User: The target is histidinol-phosphate transaminase from Clostridium, possibly just one domain: MYETTFKELNIEYIKSYVSFIMFKLGEKASELVDFLQRNRIIVKDGKLIGMNGFVRISMGTEEQNRIVIDNIKKFLTHNY

The starting binder is an antibody Fv, with heavy (HC) and light (LC) chains: VH: EVQLEESGGGLVTPGGSLRLSCAASGYSLSDSVASWVRQTPEKRLEWVAFISLFSIIISYPDTVKGRFTISRDDAKNTLYLQMSSLQSEDTAMYYCTRIDYKGSEYWGRGTTLTVSS VL: QAVVTQESALTTSPGETVTLTCRSSTGAITDGYHANWVQEKPDHLFTGLIGATSNRVAGVPVRFSGSLIGGKAALTITGAQTEDEAIYFCALRYYAHSVFGGGTKLTVL

Co-folded model of the target and the binder:
């Protein structure tokens, strides 16, 4: 789900088959983290783990993952 | 005061290509999502291209998909529309628009494209 | 393929309140959509009035307001003025996709 969406959106990401995915957003990564927090979605700012400009998302249920993807799209399109 | 100024319109024969430019001033384009909208001779408005923050989400209606390409150069504060395989139905006034984080939409003065034999 | 429908024409008088509507062919407009209202005056002057359904653009007179009413987007002009005579378009946006209505010609007599 995430990898398909990131490919469709041309978002750079680190391919992972474990419990999380990392993707690159550059200078706006912390702004996305703050936006997601305001929408009750907790993700890891890569700045806090030596991966500045990245965002780390723990994989959840299919429904949880869909909600996170929708909010990333809202952020990128000013549709909130 | 925010201003958007389109340029590059003109007369093109069917099958031709043209690039439109839109210069933004008074604010940074990098904080906005942007679009191209056209008004046909019949006075109908049609959204023809959209580009998100960081140029990540890009969208077109089926009528122009594959022929039009939107891009942005945030360092130059400029939006572009590359058009190819132009047809008579593409004749319109083309407007550059942007939407800021508050949802406010700003329009340029437009540039005219005429596609005619 | 959603069709966005607006009244083709409305007439009002100075000082009156008038409401323009914007309806989607797919049904009631839900919270996931943003309705944007734009004013067209001669010659080809387009001015954004309302974005994100209810947010007034800076510098737009406070008599203009936007809302959702009965599953439609609405632009309300409270105390219309003669300079409000114009064509008003709505656009319904869902993320990166948008559809414009046909526009409403408002006459102020």
């Amino acid at each position: 789900m995430y990898e398909t969406t990131f490919k469709e959106l041309n978002i750079e990401y680190i391919k992972s088959y474990v419990s999380f995915i990392m993707f690159k957003l550059g200078e706006k990564a912390s702004e996305l983290v703050d936006f997601l927090q305001r929408n009750r979605i907790i993700v890891k700012d890569g700045k806090l783990i030596g991966m500045n400009g990245f965002v780390r998302i723990s994989m959840g249920t299919e429904e949880q993952n869909r909600i996170v993807i929708d909010n990333i799209k809202k952020f990128l399109t000013h549709n909130y | 005061e925010v201003q958007l100024e389109e340029s590059g319109g003109g007369l093109v024969t069917p099958g031709g290509s043209l690039r439109l430019s839109c210069a933004a001033s008074g604010y940074s384009l990098s904080d906005s999502v942007a679009s191209w909208v056209r008004q046909t001779p019949e006075k109908r408005l049609e959204w023809v291209a959209f580009i998100s923050l960081f140029s990540i989400i890009i969208s077109y209606p089926d009528t122009v998909k594959g022929r039009f390409t939107i891009s942005r150069d945030d360092a130059k504060n400029t939006l572009y529309l590359q058009m190819s395989s132009l047809q008579s139905e593409d004749t319109a006034m083309y407007y550059c628009t942007r939407i800021d984080y508050k949802g406010s939409e700003y329009w340029g003065r437009g540039t005219t494209l005429t596609v005619s034999s | 393929q959603a069709v966005v429908t607006q009244e083709s024409a409305l007439t009002t008088s100075p000082g009156e309140t008038v409401t323009l509507t914007c309806r989607s062919s797919t049904g009631a407009i839900t919270d996931g959509y943003h309705a944007n209202w734009v004013q067209e005056k001669p010659d080809h002057l387009f001015t954004g009035l309302i974005g994100a359904t209810s947010n007034r653009v800076a510098g737009v007179p406070v008599r203009f307001s936007g809302s959702l009413i009965g599953g439609k987007a609405a632009l309300t002009i409270t105390g219309a003025q003669t300079e409000d005579e114009a064509i008003y378009f709505c656009a319904l946006r869902y993320y990166a996709h948008s559809v414009f209505g046909g526009g409403t010609k408002l006459t102020v007599l």

Where do they meet?

Model: HC CDR2 lies against target Leu9, Ile11, Leu25 and Leu76, while loops from both chains surround the target's tail, Thr77 to Tyr80. Numbering is sequential along each chain. All structures and binding outcomes here are computed predictions, not measurements.

User: Is tyrosine in place of LC Arg93 favourable for binding?

Model: No, it is predicted to be strongly unfavourable. Arginine hydrogen-bonds to the backbone of target Thr77 and His78, whereas tyrosine yields no reliable bound structure. A rigid ring probably cannot reproduce arginine's reach and multiple donors.

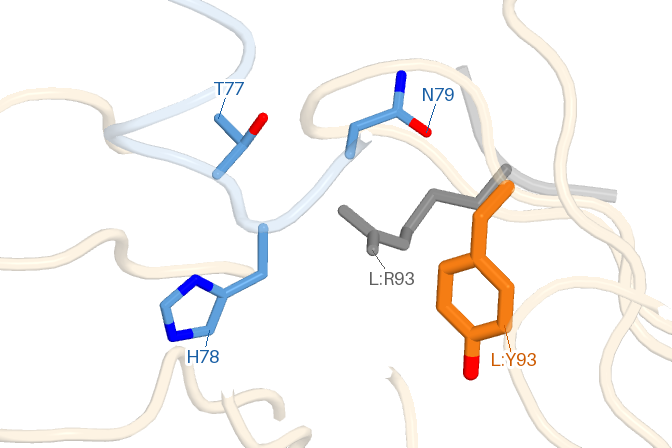
Tyrosine in place of LC Arg93 near target Thr77, His78 and Asn79, with the old side chain gray, the new orange and target residues blue. Dashes in these pictures mark polar contacts in a single prediction; the description keeps to bonds found in a majority of the models.

User: How does asparagine in place of LC Gly32 stack up against the parent, the best design so far?

Model: Roughly level in the predictions, so glycine stays. Both residues hydrogen-bond to target Asn79 through their backbone, which needs no particular side chain.

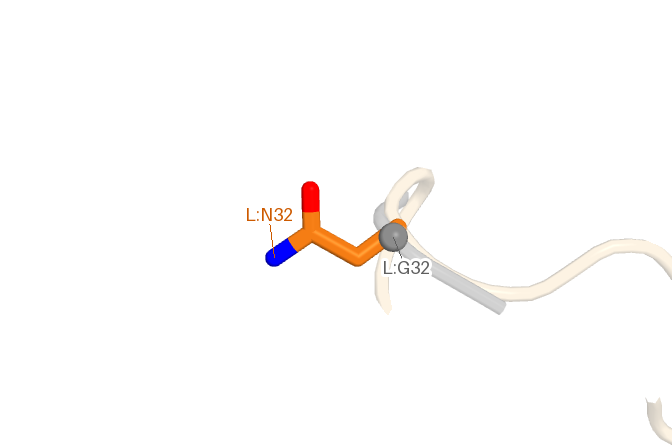
Asparagine in place of LC Gly32, with no target residue close enough to draw.

User: Does proline in place of HC Ile57 make a better binder?

Model: No, a far poorer one, as modelled. Isoleucine nestles against target Leu9, Lys73, Leu76 and Thr77; the proline variant cannot be placed confidently. Proline may both shorten that nonpolar reach and distort the loop.

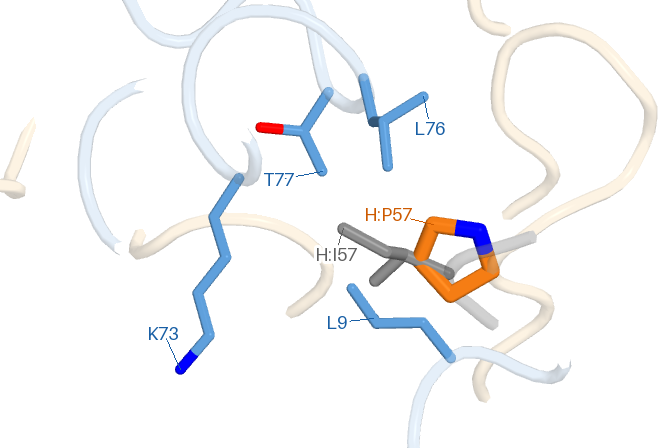
Proline in place of HC Ile57, beside target Leu9, Lys73, Leu76 and Thr77.

User: What would you expect from aspartate in place of LC Gly32?

Model: Probably no real change in predicted binding. The backbone bond to target Asn79 persists, and the charge finds no new partner. The parent stands.

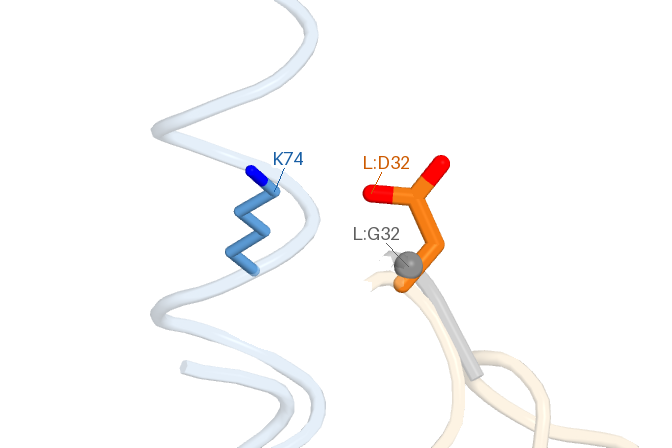
Aspartate in place of LC Gly32, near target Lys74.

User: With tyrosine in place of HC Leu53 and leucine in place of LC Tyr94, does binding go down?

Model: Yes, predicted binding drops sharply. HC Leu53 touches target Leu76 and His78 and shares a backbone hydrogen bond with Leu76, while LC Tyr94 only grazes target Asn79. No dependable complex emerges. The more embedded Leu53 is the likelier cause, but the edits are not separated.

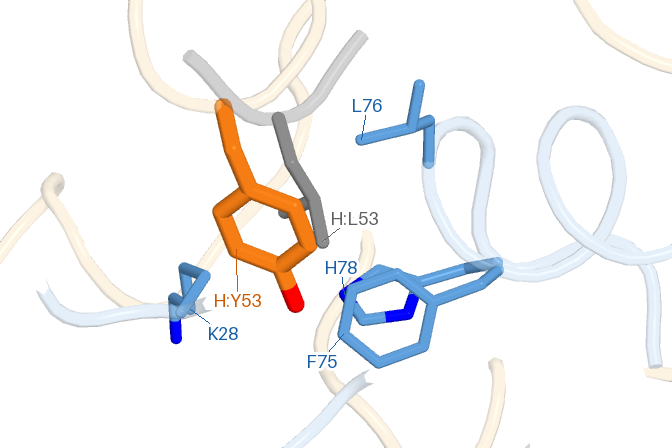
Tyrosine in place of HC Leu53, among target Lys28, Phe75, Leu76 and His78.

User: Is the binder improved by lysine in place of LC Tyr95?

Model: It appears not; computed binding worsens. Tyrosine rests against target Lys73, Lys74 and Asn79, whereas lysine makes only a backbone bond with target Tyr80. Elsewhere, the HC gains contacts with Tyr80, but LC Gly32 and Arg93 each lose a hydrogen bond. Losing the ring beside those lysines may unsettle the tail.

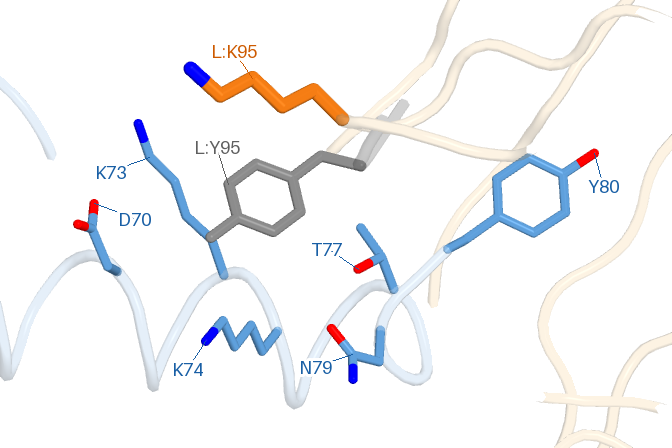
Lysine in place of LC Tyr95, near target Asp70, Lys73, Lys74 and Tyr80.

User: Is leucine in place of LC His34 a favourable change?

Model: Yes, the prediction is favourable, and this becomes the parent. Both residues contact target Asn79 and Tyr80. HC Ile99 and Asp100 gain backbone hydrogen bonds to target His78 while HC Asp31 loses its own, and LC Tyr95 gains a bond to target Asp70. Nonpolar leucine may seat the tail better.

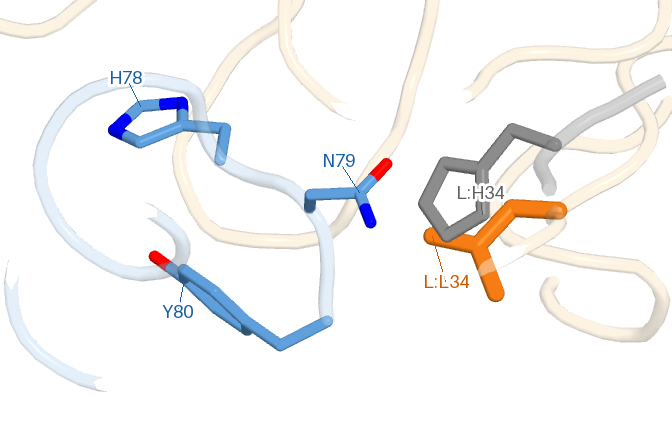
Leucine in place of LC His34, beside target His78, Asn79 and Tyr80.

User: How does threonine in place of HC Leu53, with aspartate in place of LC Tyr94, compare?

Model: Far behind the parent in predicted binding. Leu53 now also touches target Phe75, and Tyr94 remains peripheral. This variant has no convincing binding arrangement. Threonine may be too small and polar for that patch, though the aspartate could contribute.

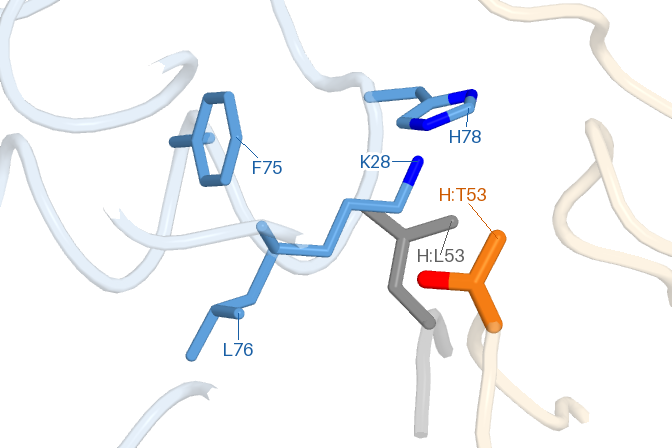
Threonine in place of HC Leu53, among target Lys28, Phe75, Leu76 and His78.

User: Is the variant with phenylalanine in place of HC Ile56 a better binder?

Model: Yes, it is predicted to be, and it is carried forward. Isoleucine touches target Leu9, Ile11 and Leu76; phenylalanine keeps only the latter two. A ring may suit this hydrophobic surface, but the contacts alone don't explain the gain.

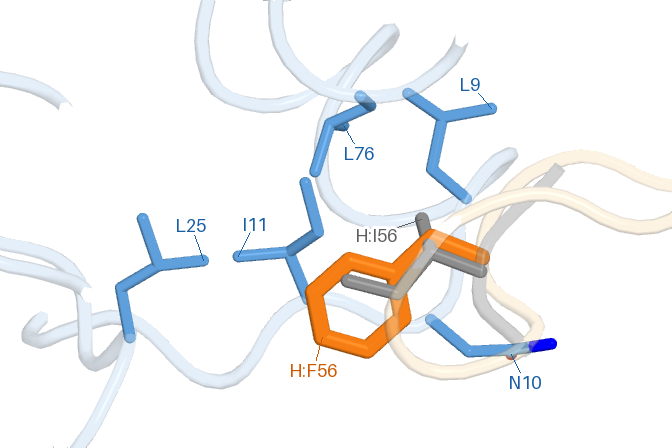
Phenylalanine in place of HC Ile56, near target Leu9, Ile11, Leu25 and Leu76.

User: What should valine in place of HC Phe54, plus tyrosine in place of HC Phe56, do to binding?

Model: Probably strengthen it, by the predictions, so both edits join the parent. Valine keeps phenylalanine's contacts with target Leu25 and Lys28. Tyr56 retains target Ile11 and Leu76, adds Asn10, Phe23, Lys24 and Leu25, and hydrogen-bonds to the backbone of Glu12 and Lys24. HC Tyr101 also gains a backbone bond to target His78. The hydroxyl plausibly anchors the ring while valine makes room, but neither edit can be credited alone.

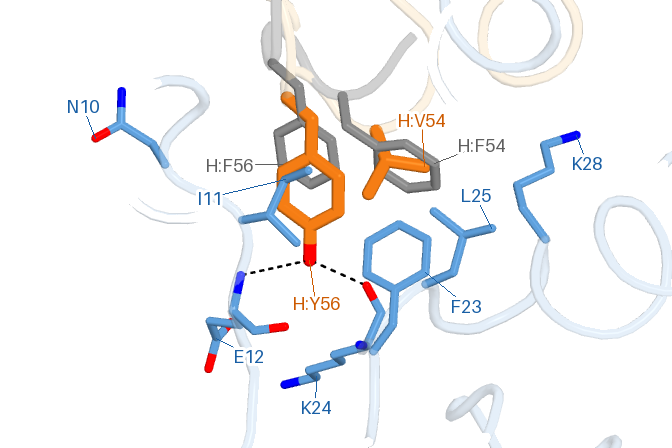
Valine in place of HC Phe54 and tyrosine in place of HC Phe56, near target Ile11, Glu12, Lys24, Leu25 and Lys28.

User: If I introduce glutamine in place of LC Tyr94, does binding go down?

Model: Yes, it is expected to drop. Either residue merely brushes target Asn79, but neighbouring LC Tyr95 loses its contact and hydrogen bond with target Asp70. Tyr94 may therefore help position the loop.

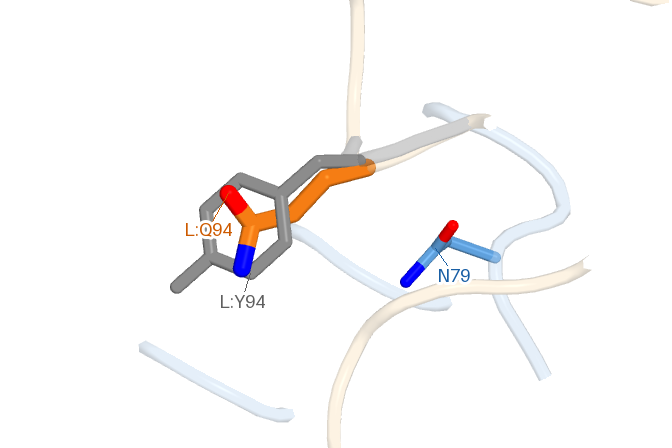
Glutamine in place of LC Tyr94, near target Asn79.

User: Do tryptophan in place of HC Leu53 and leucine in place of LC Ala96 improve the binder?

Model: It appears not; modelled binding is much worse. Leu53 fits against target Phe75, Leu76 and His78, and Ala96 just skims target Thr77. With both enlarged, no trustworthy complex is predicted. Crowding at either position could be responsible.

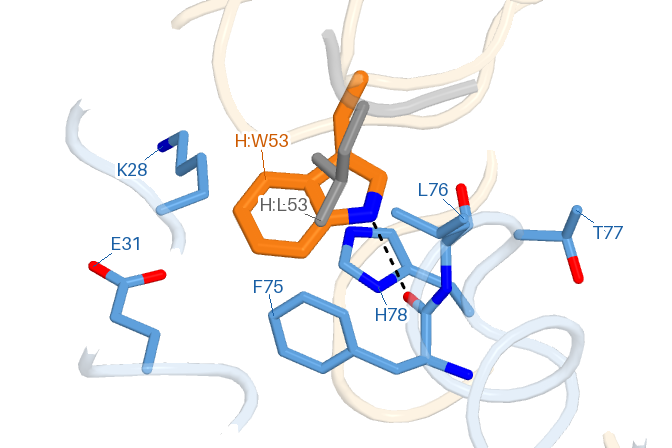
Tryptophan in place of HC Leu53, near target Lys28, Phe75, Leu76 and His78.

User: Is arginine in place of HC Ser30 favourable?

Model: It is predicted to be neutral, so serine stays. A backbone hydrogen bond to target Lys28 gives way to a salt bridge with target Glu27, apparently an even trade.

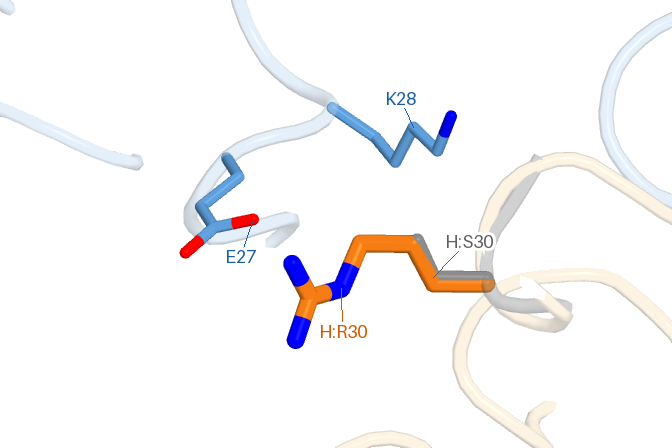
Arginine in place of HC Ser30, beside target Glu27 and Lys28.

User: Where does glutamate in place of LC Tyr95 stand against the parent?

Model: Behind it, as computed. Tyrosine lies along target Asp70, Lys73, Lys74 and Asn79, hydrogen-bonding to the first and last. Glutamate makes only glancing contact with target Lys73, Thr77 and Asn79. Since both charges fare worse here, the ring's broad surface probably matters more.

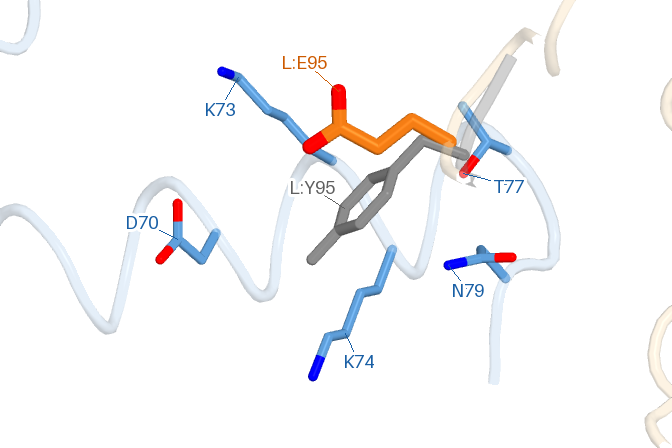
Glutamate in place of LC Tyr95, near target Asp70, Lys73, Lys74, Thr77 and Asn79.

User: Does phenylalanine in place of HC Ser52 give a better binder?

Model: No, a much poorer one is predicted. Serine sits against target Leu76, and with phenylalanine the binding geometry becomes uncertain. There is probably no room for a ring.

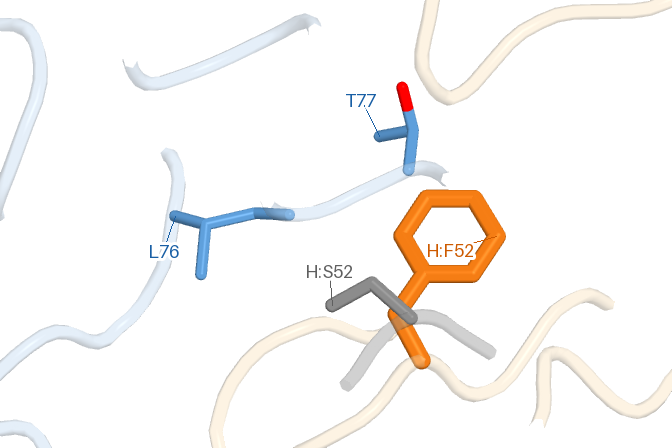
Phenylalanine in place of HC Ser52, beside target Leu76 and Thr77.

User: Which design is best overall?

Model: The one carrying LC Leu34, HC Val54 and HC Tyr56. It has a confidently modelled interface and far better predicted binding than the start: VH: EVQLEESGGGLVTPGGSLRLSCAASGYSLSDSVASWVRQTPEKRLEWVAFISLVSYIISYPDTVKGRFTISRDDAKNTLYLQMSSLQSEDTAMYYCTRIDYKGSEYWGRGTTLTVSS VL: QAVVTQESALTTSPGETVTLTCRSSTGAITDGYLANWVQEKPDHLFTGLIGATSNRVAGVPVRFSGSLIGGKAALTITGAQTEDEAIYFCALRYYAHSVFGGGTKLTVL

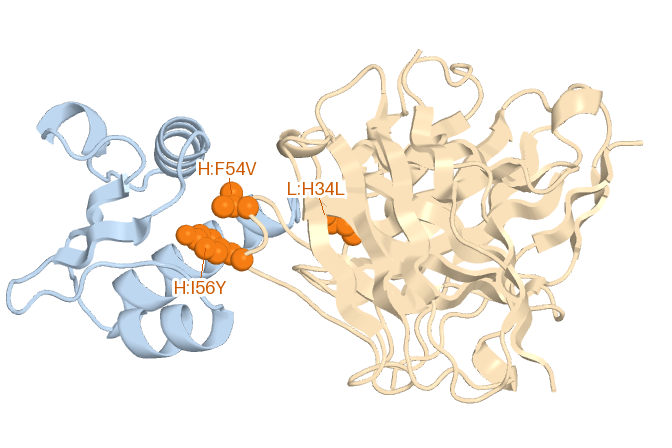
The final complex, target pale blue and binder pale orange, with side chains that differ from the start as orange spheres.

User: What does this target want from a binder?

Model: Around target Leu76, the predictions favour close nonpolar contact from HC Leu53 and Ile57, a small residue at HC 52, and an aromatic at HC 56, best as tyrosine paired with Val54. Along the target's tail and the helix before it, they favour LC Arg93 for backbone hydrogen bonds, nonpolar LC Leu34, and tyrosines at LC 94 and 95.

They disfavour charge at LC 95, proline at HC 57, bulk at HC 52 and tyrosine at LC 93. Replacing HC Leu53 looks risky, though it is only ever changed alongside another edit. LC 32 and HC 30 tolerate the residues tried without predicted gain.